# Fitting a minibinder to a ferric uptake regulator

How does a small protein grip a surface where tyrosine rings and exposed backbone sit among polar and positively charged side chains? Nonpolar patches need covering, while polar groups that lose their water need new partners. This is the problem facing a 70-residue minibinder on its target, a ferric uptake regulator family protein. All structures and binding outcomes here are computed, and none is measured.

Target sequence: MRTLNLTIQRQAVYDVVRHSEDHPTAADVMNRLVEQGYNLAYGTVYNSLRYLTDKELIRELKLGETASRYDARMDDHQHIMCEVCGKVDEVMTEVPSAWMQQVAEETGYAIDHAHVVFGGVCGECKNKRIK

Starting binder: GRRPKRFFISEEPAVTFLFVQFEGSDVFDEEYVIEGGKIRRFDLTPDDQEHVAGVPATEITRAEFEAALQ

Co-folded model of the target and the binder:
């Protein structure tokens, strides 16, 4: 985990993802780097995100959108997306192992992971009700 | 000067990268990014060239390169 595996550019990309609570896309990361005064080619940013994902320093989130989002939170958790504003929040409730075992028994699969994405309406959007 | 000689493409779900090698070069010298119908061009610095050297890209013809930029 020493700095020999992270160039200055890769470290900058990692820091943007790590300090972003909104699960940025590659375009978001690029824009934030530009705001910080970096002048990196887009391929450099994209390749850095791929590298960091392959090294398991960040996680790539495929939430049904065209573009992937990135998350530096590496603990096992699920996600929920607001269908009104697009906000993505974390669901810390664990998938029960007993449920996984039932799915394996039902399907005959050896199951090694599950990815659950919830859809709904966030508190802010829900609170915008009029009457 | 230097003239474009070899052209490469790398396609991802939301973005397409095009790379150009100039005559006498063994690195990617230029990058074009196509995202949302918008095209951006970058001159690749030596540091950029090190970071993109491993990108899985397919060589294409000049005609294919020009068509991708339409």
């Amino acid at each position: 985990m020493r700095t020999l595996n992270l160039t200055i550019q890769r470290q900058a990309v990692y820091d943007v993802v790590r300090h972003s609570e909104d699960h940025p896309t590659a375009a978001d990361v690029m824009n934030r780097l530009v705001e910080q005064g970096y002048n990196l080619a887009y391929g450099t940013v994209y390749n850095s995100l791929r590298y960091l994902t392959d090294k398991e320093l960040i996680r790539e989130l495929k939430l049904g959108e065209t573009a992937s989002r990135y998350d530096a939170r590496m603990d096992d958790h699920q996600h929920i997306m607001c269908e009104v504003c697009g906000k993505v929040d974390e669901v810390m409730t664990e998938v029960p192992s007993a449920w996984m075992q039932q799915v394996a028994e039902e399907t005959g699969y050896a199951i090694d992971h599950a990815h659950v994405v919830f859809g709904g309406v966030c508190g802010e959007c829900k609170n915008k009700r009029i009457k | 000067g230097r003239r474009p000689k070899r052209f490469f493409i790398s396609e991802e779900p939301a973005v397409t990268f095009l790379f150009v090698q100039f005559e006498g070069s063994d690195v990617f010298d230029e990058e074009y990014v196509i995202e949302g119908g918008k095209i951006r061009r970058f001159d690749l610095t030596p540091d950029d060239q090190e970071h993109v050297a491993g990108v899985p890209a397919t060589e294409i013809t000049r005609a294919e390169f020009e068509a991708a930029l339409q």

Each trial makes one mutation in the incumbent, the best binder so far, and is judged against it.

## 1. H51D

In the binder's first helix, H51 hydrogen-bonds to target T7, touches T7, Q9 and T44, and makes a backbone hydrogen bond with N47. What does aspartate do here?

Result: The mutation is predicted to impair binding and is dropped. No reliable bound arrangement emerges, perhaps because aspartate cannot span the ring's contacts.

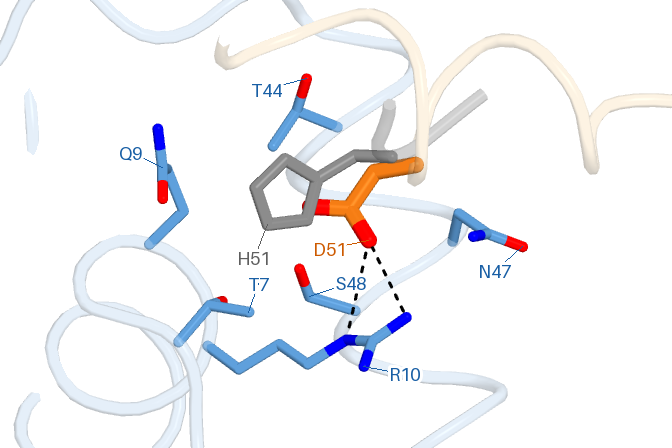
H51D, with the old side chain gray, the new one orange, and target T7, Q9, R10, T44, N47 and S48 blue. Here and below, any dashes link polar atoms that lie close in one sampled model; only those that persist from model to model count as bonds in the text.

## 2. V33M

Binder V33, on the third strand, rests against target Y42. How does a longer, flexible methionine compare?

Result: Methionine is predicted to impair binding, so valine stays. The binder's placement becomes uncertain; a compact, branched residue may suit this strand better.

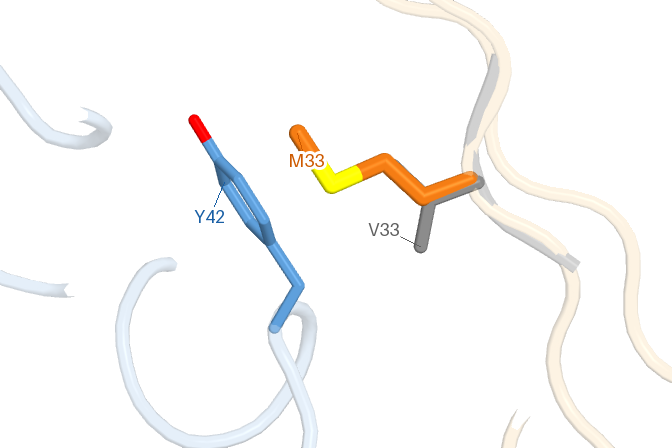
V33M laid onto the incumbent's pose, beside target Y42.

## 3. V52L

V52, in the binder's first helix, lies against target G43. What follows when leucine adds a carbon?

Result: V52L is predicted to improve binding greatly and enters the incumbent. Leucine still covers G43, while binder D47 gains contact with target Q9, and binder H51 with target R10. Its reach and preference for helices probably seat this segment better.

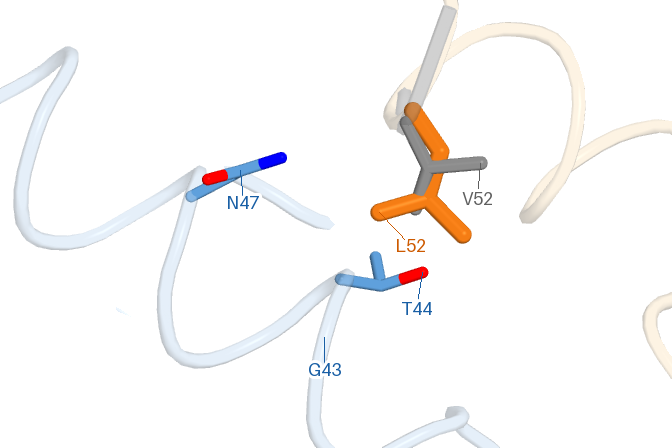
V52L near target G43, T44 and N47.

## 4. H51D

With L52 present, binder H51 touches target T7, Q9, R10 and T44 and hydrogen-bonds to T7. How does aspartate fare in this setting?

Result: It is predicted to impair binding severely, and histidine remains. The complex has no dependable geometry, suggesting that a negative charge near R10 cannot replace the ring's packing.

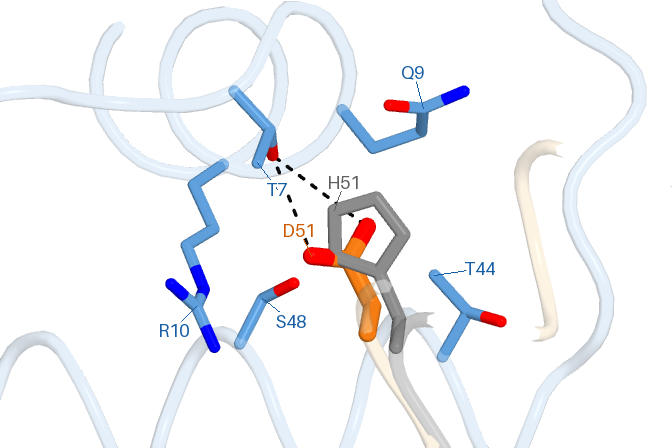
H51D among target T7, Q9, R10, T44 and S48.

## 5. F17M

From the binder's second strand, F17 contacts target Y42, G43 and Y46. What happens when its ring becomes a nonpolar chain?

Result: The exchange is predicted to impair binding greatly and is rejected. Methionine keeps only Y46. Binder P56 gains target R50, but binder E35 and D47 lose their packing against target Y42 and Q9. A broad ring seems necessary to bridge the tyrosines.

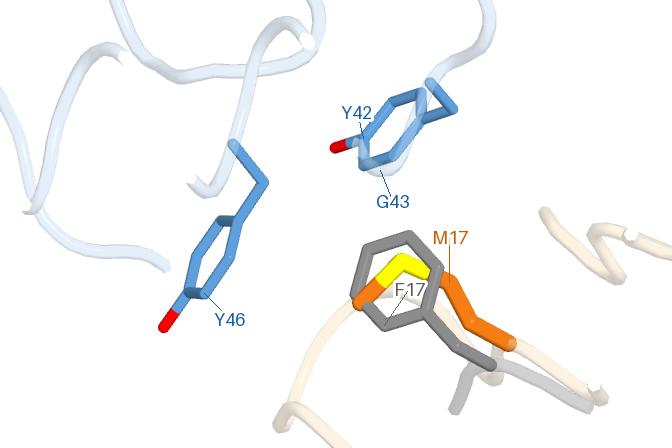
F17M facing target Y42, G43 and Y46.

## 6. D48M

D48, in the binder's first helix, touches target A41 and hydrogen-bonds to its backbone and to T44. What is the effect of methionine?

Result: D48M is predicted to impair binding sharply, so aspartate stays. The variant cannot be placed reliably, plausibly because methionine lacks the oxygens that accept those bonds.

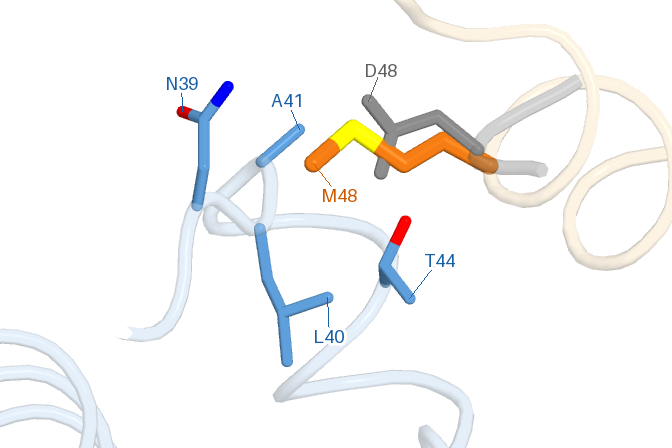
D48M overlaid on the incumbent's pose, with target N39, L40, A41 and T44.

## 7. L52F

Binder L52 covers target G43. How does a larger, aromatic side chain suit this spot?

Result: Phenylalanine is predicted to impair binding, and leucine is kept. The ring touches both G43 and T44, so added contact need not help. Its rigid bulk may fit less comfortably.

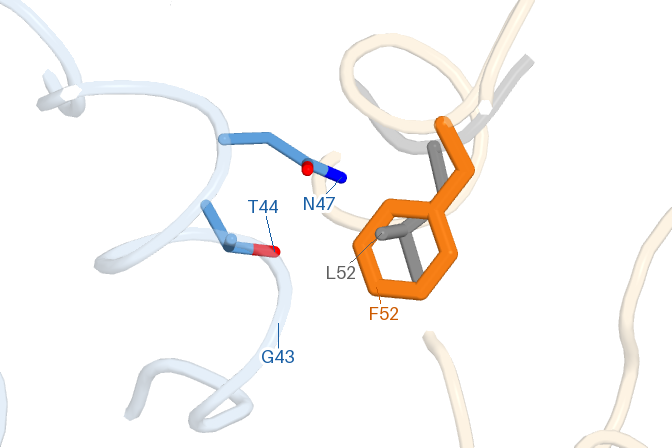
L52F beside target G43, T44 and N47.

## 8. E31R

On the binder's third strand, E31 hydrogen-bonds to the backbone of target Y42 and G43. What does reversing its charge do?

Result: The reversal is predicted to impair binding greatly and is discarded. No convincing docked arrangement appears. Backbone NH groups at the start of this target helix probably need an acceptor, whereas arginine's side chain is a donor.

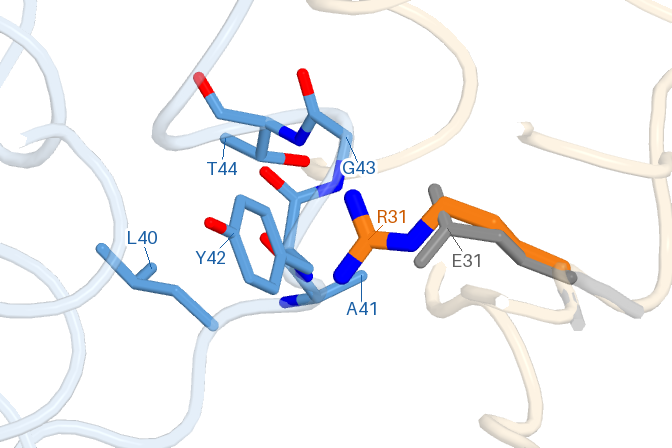
E31R laid onto the incumbent's pose, near target L40 through T44.

## 9. P13A

Binder P13 sits in a loop and only grazes target T66. Does alanine make a difference?

Result: P13A is predicted to impair binding, so proline remains. Alanine has no consistent target contact, and binder D47 loses its packing on target Q9. The local contacts explain little, though proline may stiffen the loop.

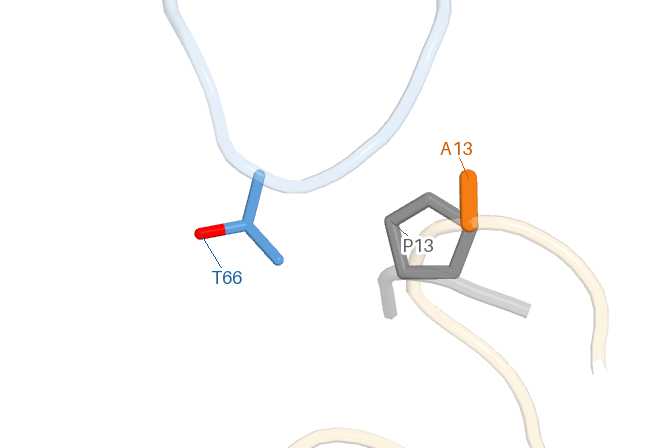
P13A next to target T66.

## 10. L52K

Binder L52 presents a branched hydrocarbon to target G43. How does lysine, long and positively charged, compare?

Result: Lysine is predicted to impair binding severely and is set aside. It merely brushes target N47; binder A14 loses target A67, and binder D47 loses its hydrogen bond and packing with Q9. Together, the variants suggest that a medium-sized nonpolar residue fits best.

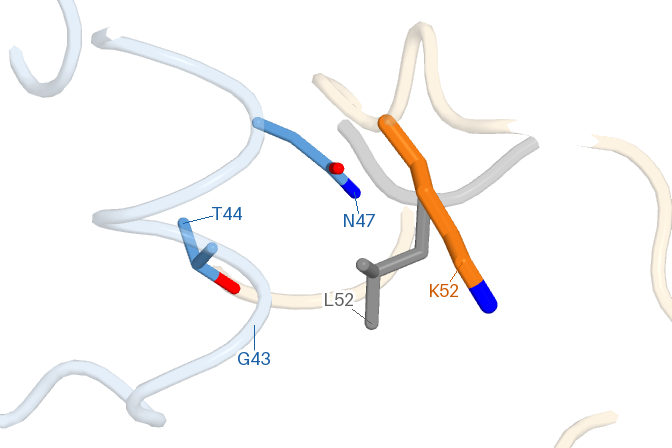
L52K with target G43, T44 and N47.

## 11. F17L

Binder F17 spans target Y42, G43 and Y46. What does branched, nonpolar leucine offer here?

Result: This mutation is predicted to impair binding greatly, leaving the incumbent unchanged. Leucine only skims Y42 and G43, and binder E35 and D47 again lose packing. Hydrophobicity without the ring's reach appears insufficient.

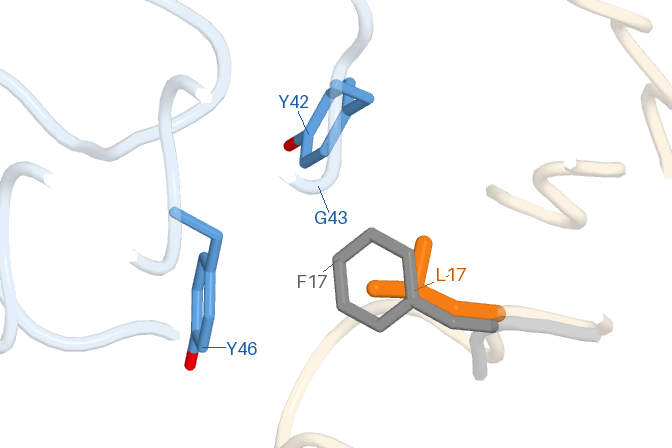
F17L opposite target Y42, G43 and Y46.

## 12. V55F

V55, in the loop after the binder's first helix, makes faint contact with target N47. What happens with phenylalanine?

Result: V55F is predicted to improve binding and is carried forward. The ring lies against N47 and binder P56 meets target R50, although binder D47 loses packing on Q9. The larger residue likely covers surface that valine hardly reaches.

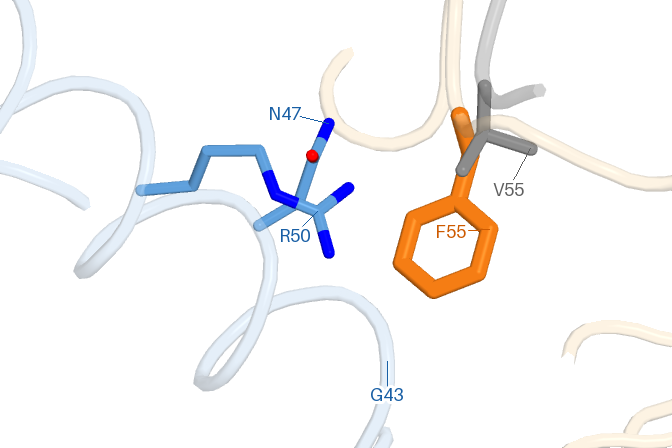
V55F near target G43, N47 and R50.

## 13. F17N

In the new incumbent, F17 still contacts target Y42, G43 and Y46. How does a small polar amide fare?

Result: Asparagine is predicted to impair binding strongly, so F17 stays. The bound position becomes uncertain. As with methionine and leucine, the missing aromatic face is the likely cause.

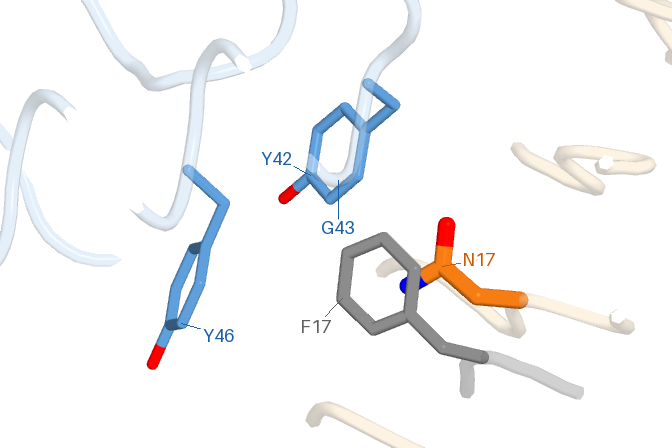
F17N beside target Y42, G43 and Y46.

## 14. G54D

Binder G54, a loop residue, has no lasting contact with the target. What comes of giving it an acidic side chain?

Result: Aspartate is predicted to improve binding and joins the incumbent. It hydrogen-bonds to target N47, while binder F55 gains contact with target G43. The bond, along with reduced backbone freedom, may steady the loop.

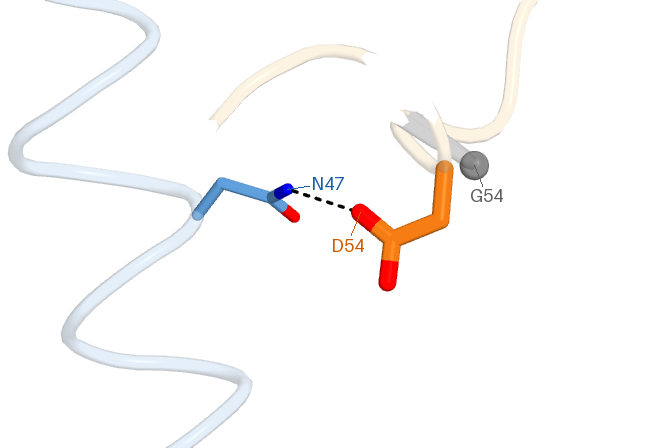
G54D alongside target N47.

## 15. E12Q

E12, on the binder's first strand, leans on target Y46 and forms a salt bridge with R50. What does removing its charge do?

Result: E12Q is predicted to leave binding about the same and is not adopted. Glutamine keeps Y46 but loses the bridge. Binder D54 now makes a salt bridge and a backbone hydrogen bond with R50, possibly compensating, while binder F55 loses target G43.

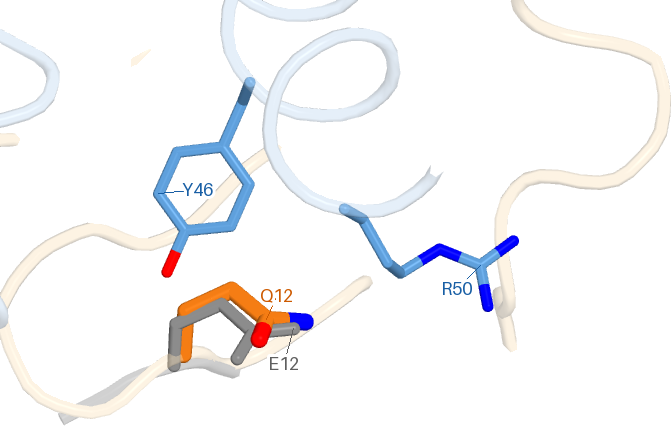
E12Q with target Y46 and R50.

## 16. V15L

Binder V15, on the second strand, touches target Y46. Does leucine's extra length matter?

Result: Predicted binding is essentially unchanged, and valine stays. Leucine reaches target Y42 as well as Y46; the contacts do not explain why this brings no gain.

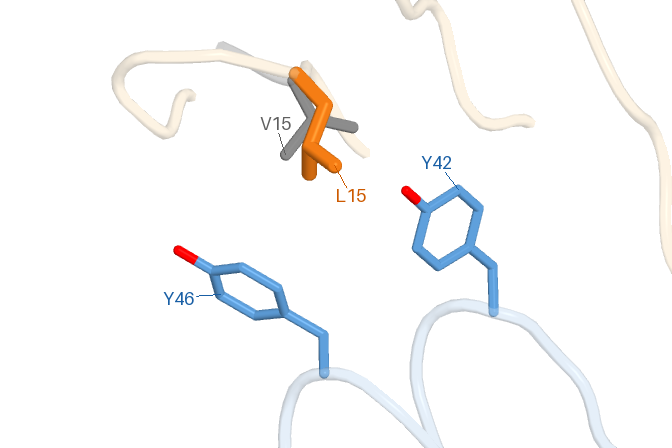
V15L near target Y42 and Y46.

## What this target wants

The best design carries V52L/G54D/V55F, which together are predicted to improve binding greatly over the start.

Final binder: GRRPKRFFISEEPAVTFLFVQFEGSDVFDEEYVIEGGKIRRFDLTPDDQEHLADFPATEITRAEFEAALQ

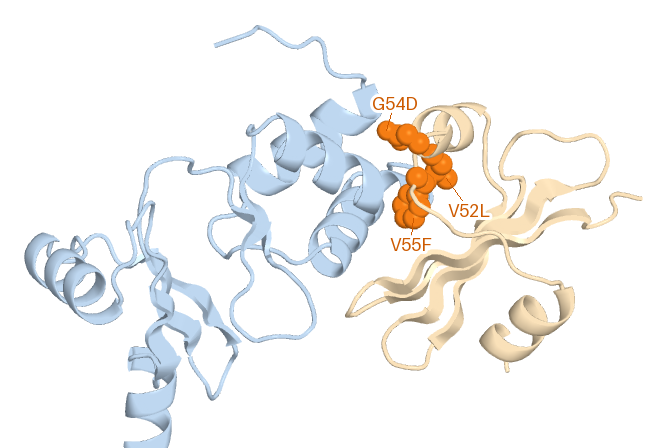
The final complex, with the target pale blue, the binder pale orange and the V52L/G54D/V55F side chains as orange spheres.

The predictions favor a nonpolar cover over target Y42, G43 and Y46: an aromatic ring at binder position 17, compact valine at 33 and leucine at 52.

Around that center, they favor well-placed polar groups. Binder E31 and D48 accept hydrogen bonds from the target's A41 to T44 stretch, and binder H51 links target T7, Q9, R10 and T44. In the binder's loops, D54 and F55 engage target N47, and proline is preferred to alanine at 13. Binder positions 12 and 15 tolerate the conservative changes tried.

The predictions argue against removing the rings at binder positions 17 and 51, replacing the acids at 31 and 48 with poor acceptors, or putting positive charge or aromatic bulk at 52.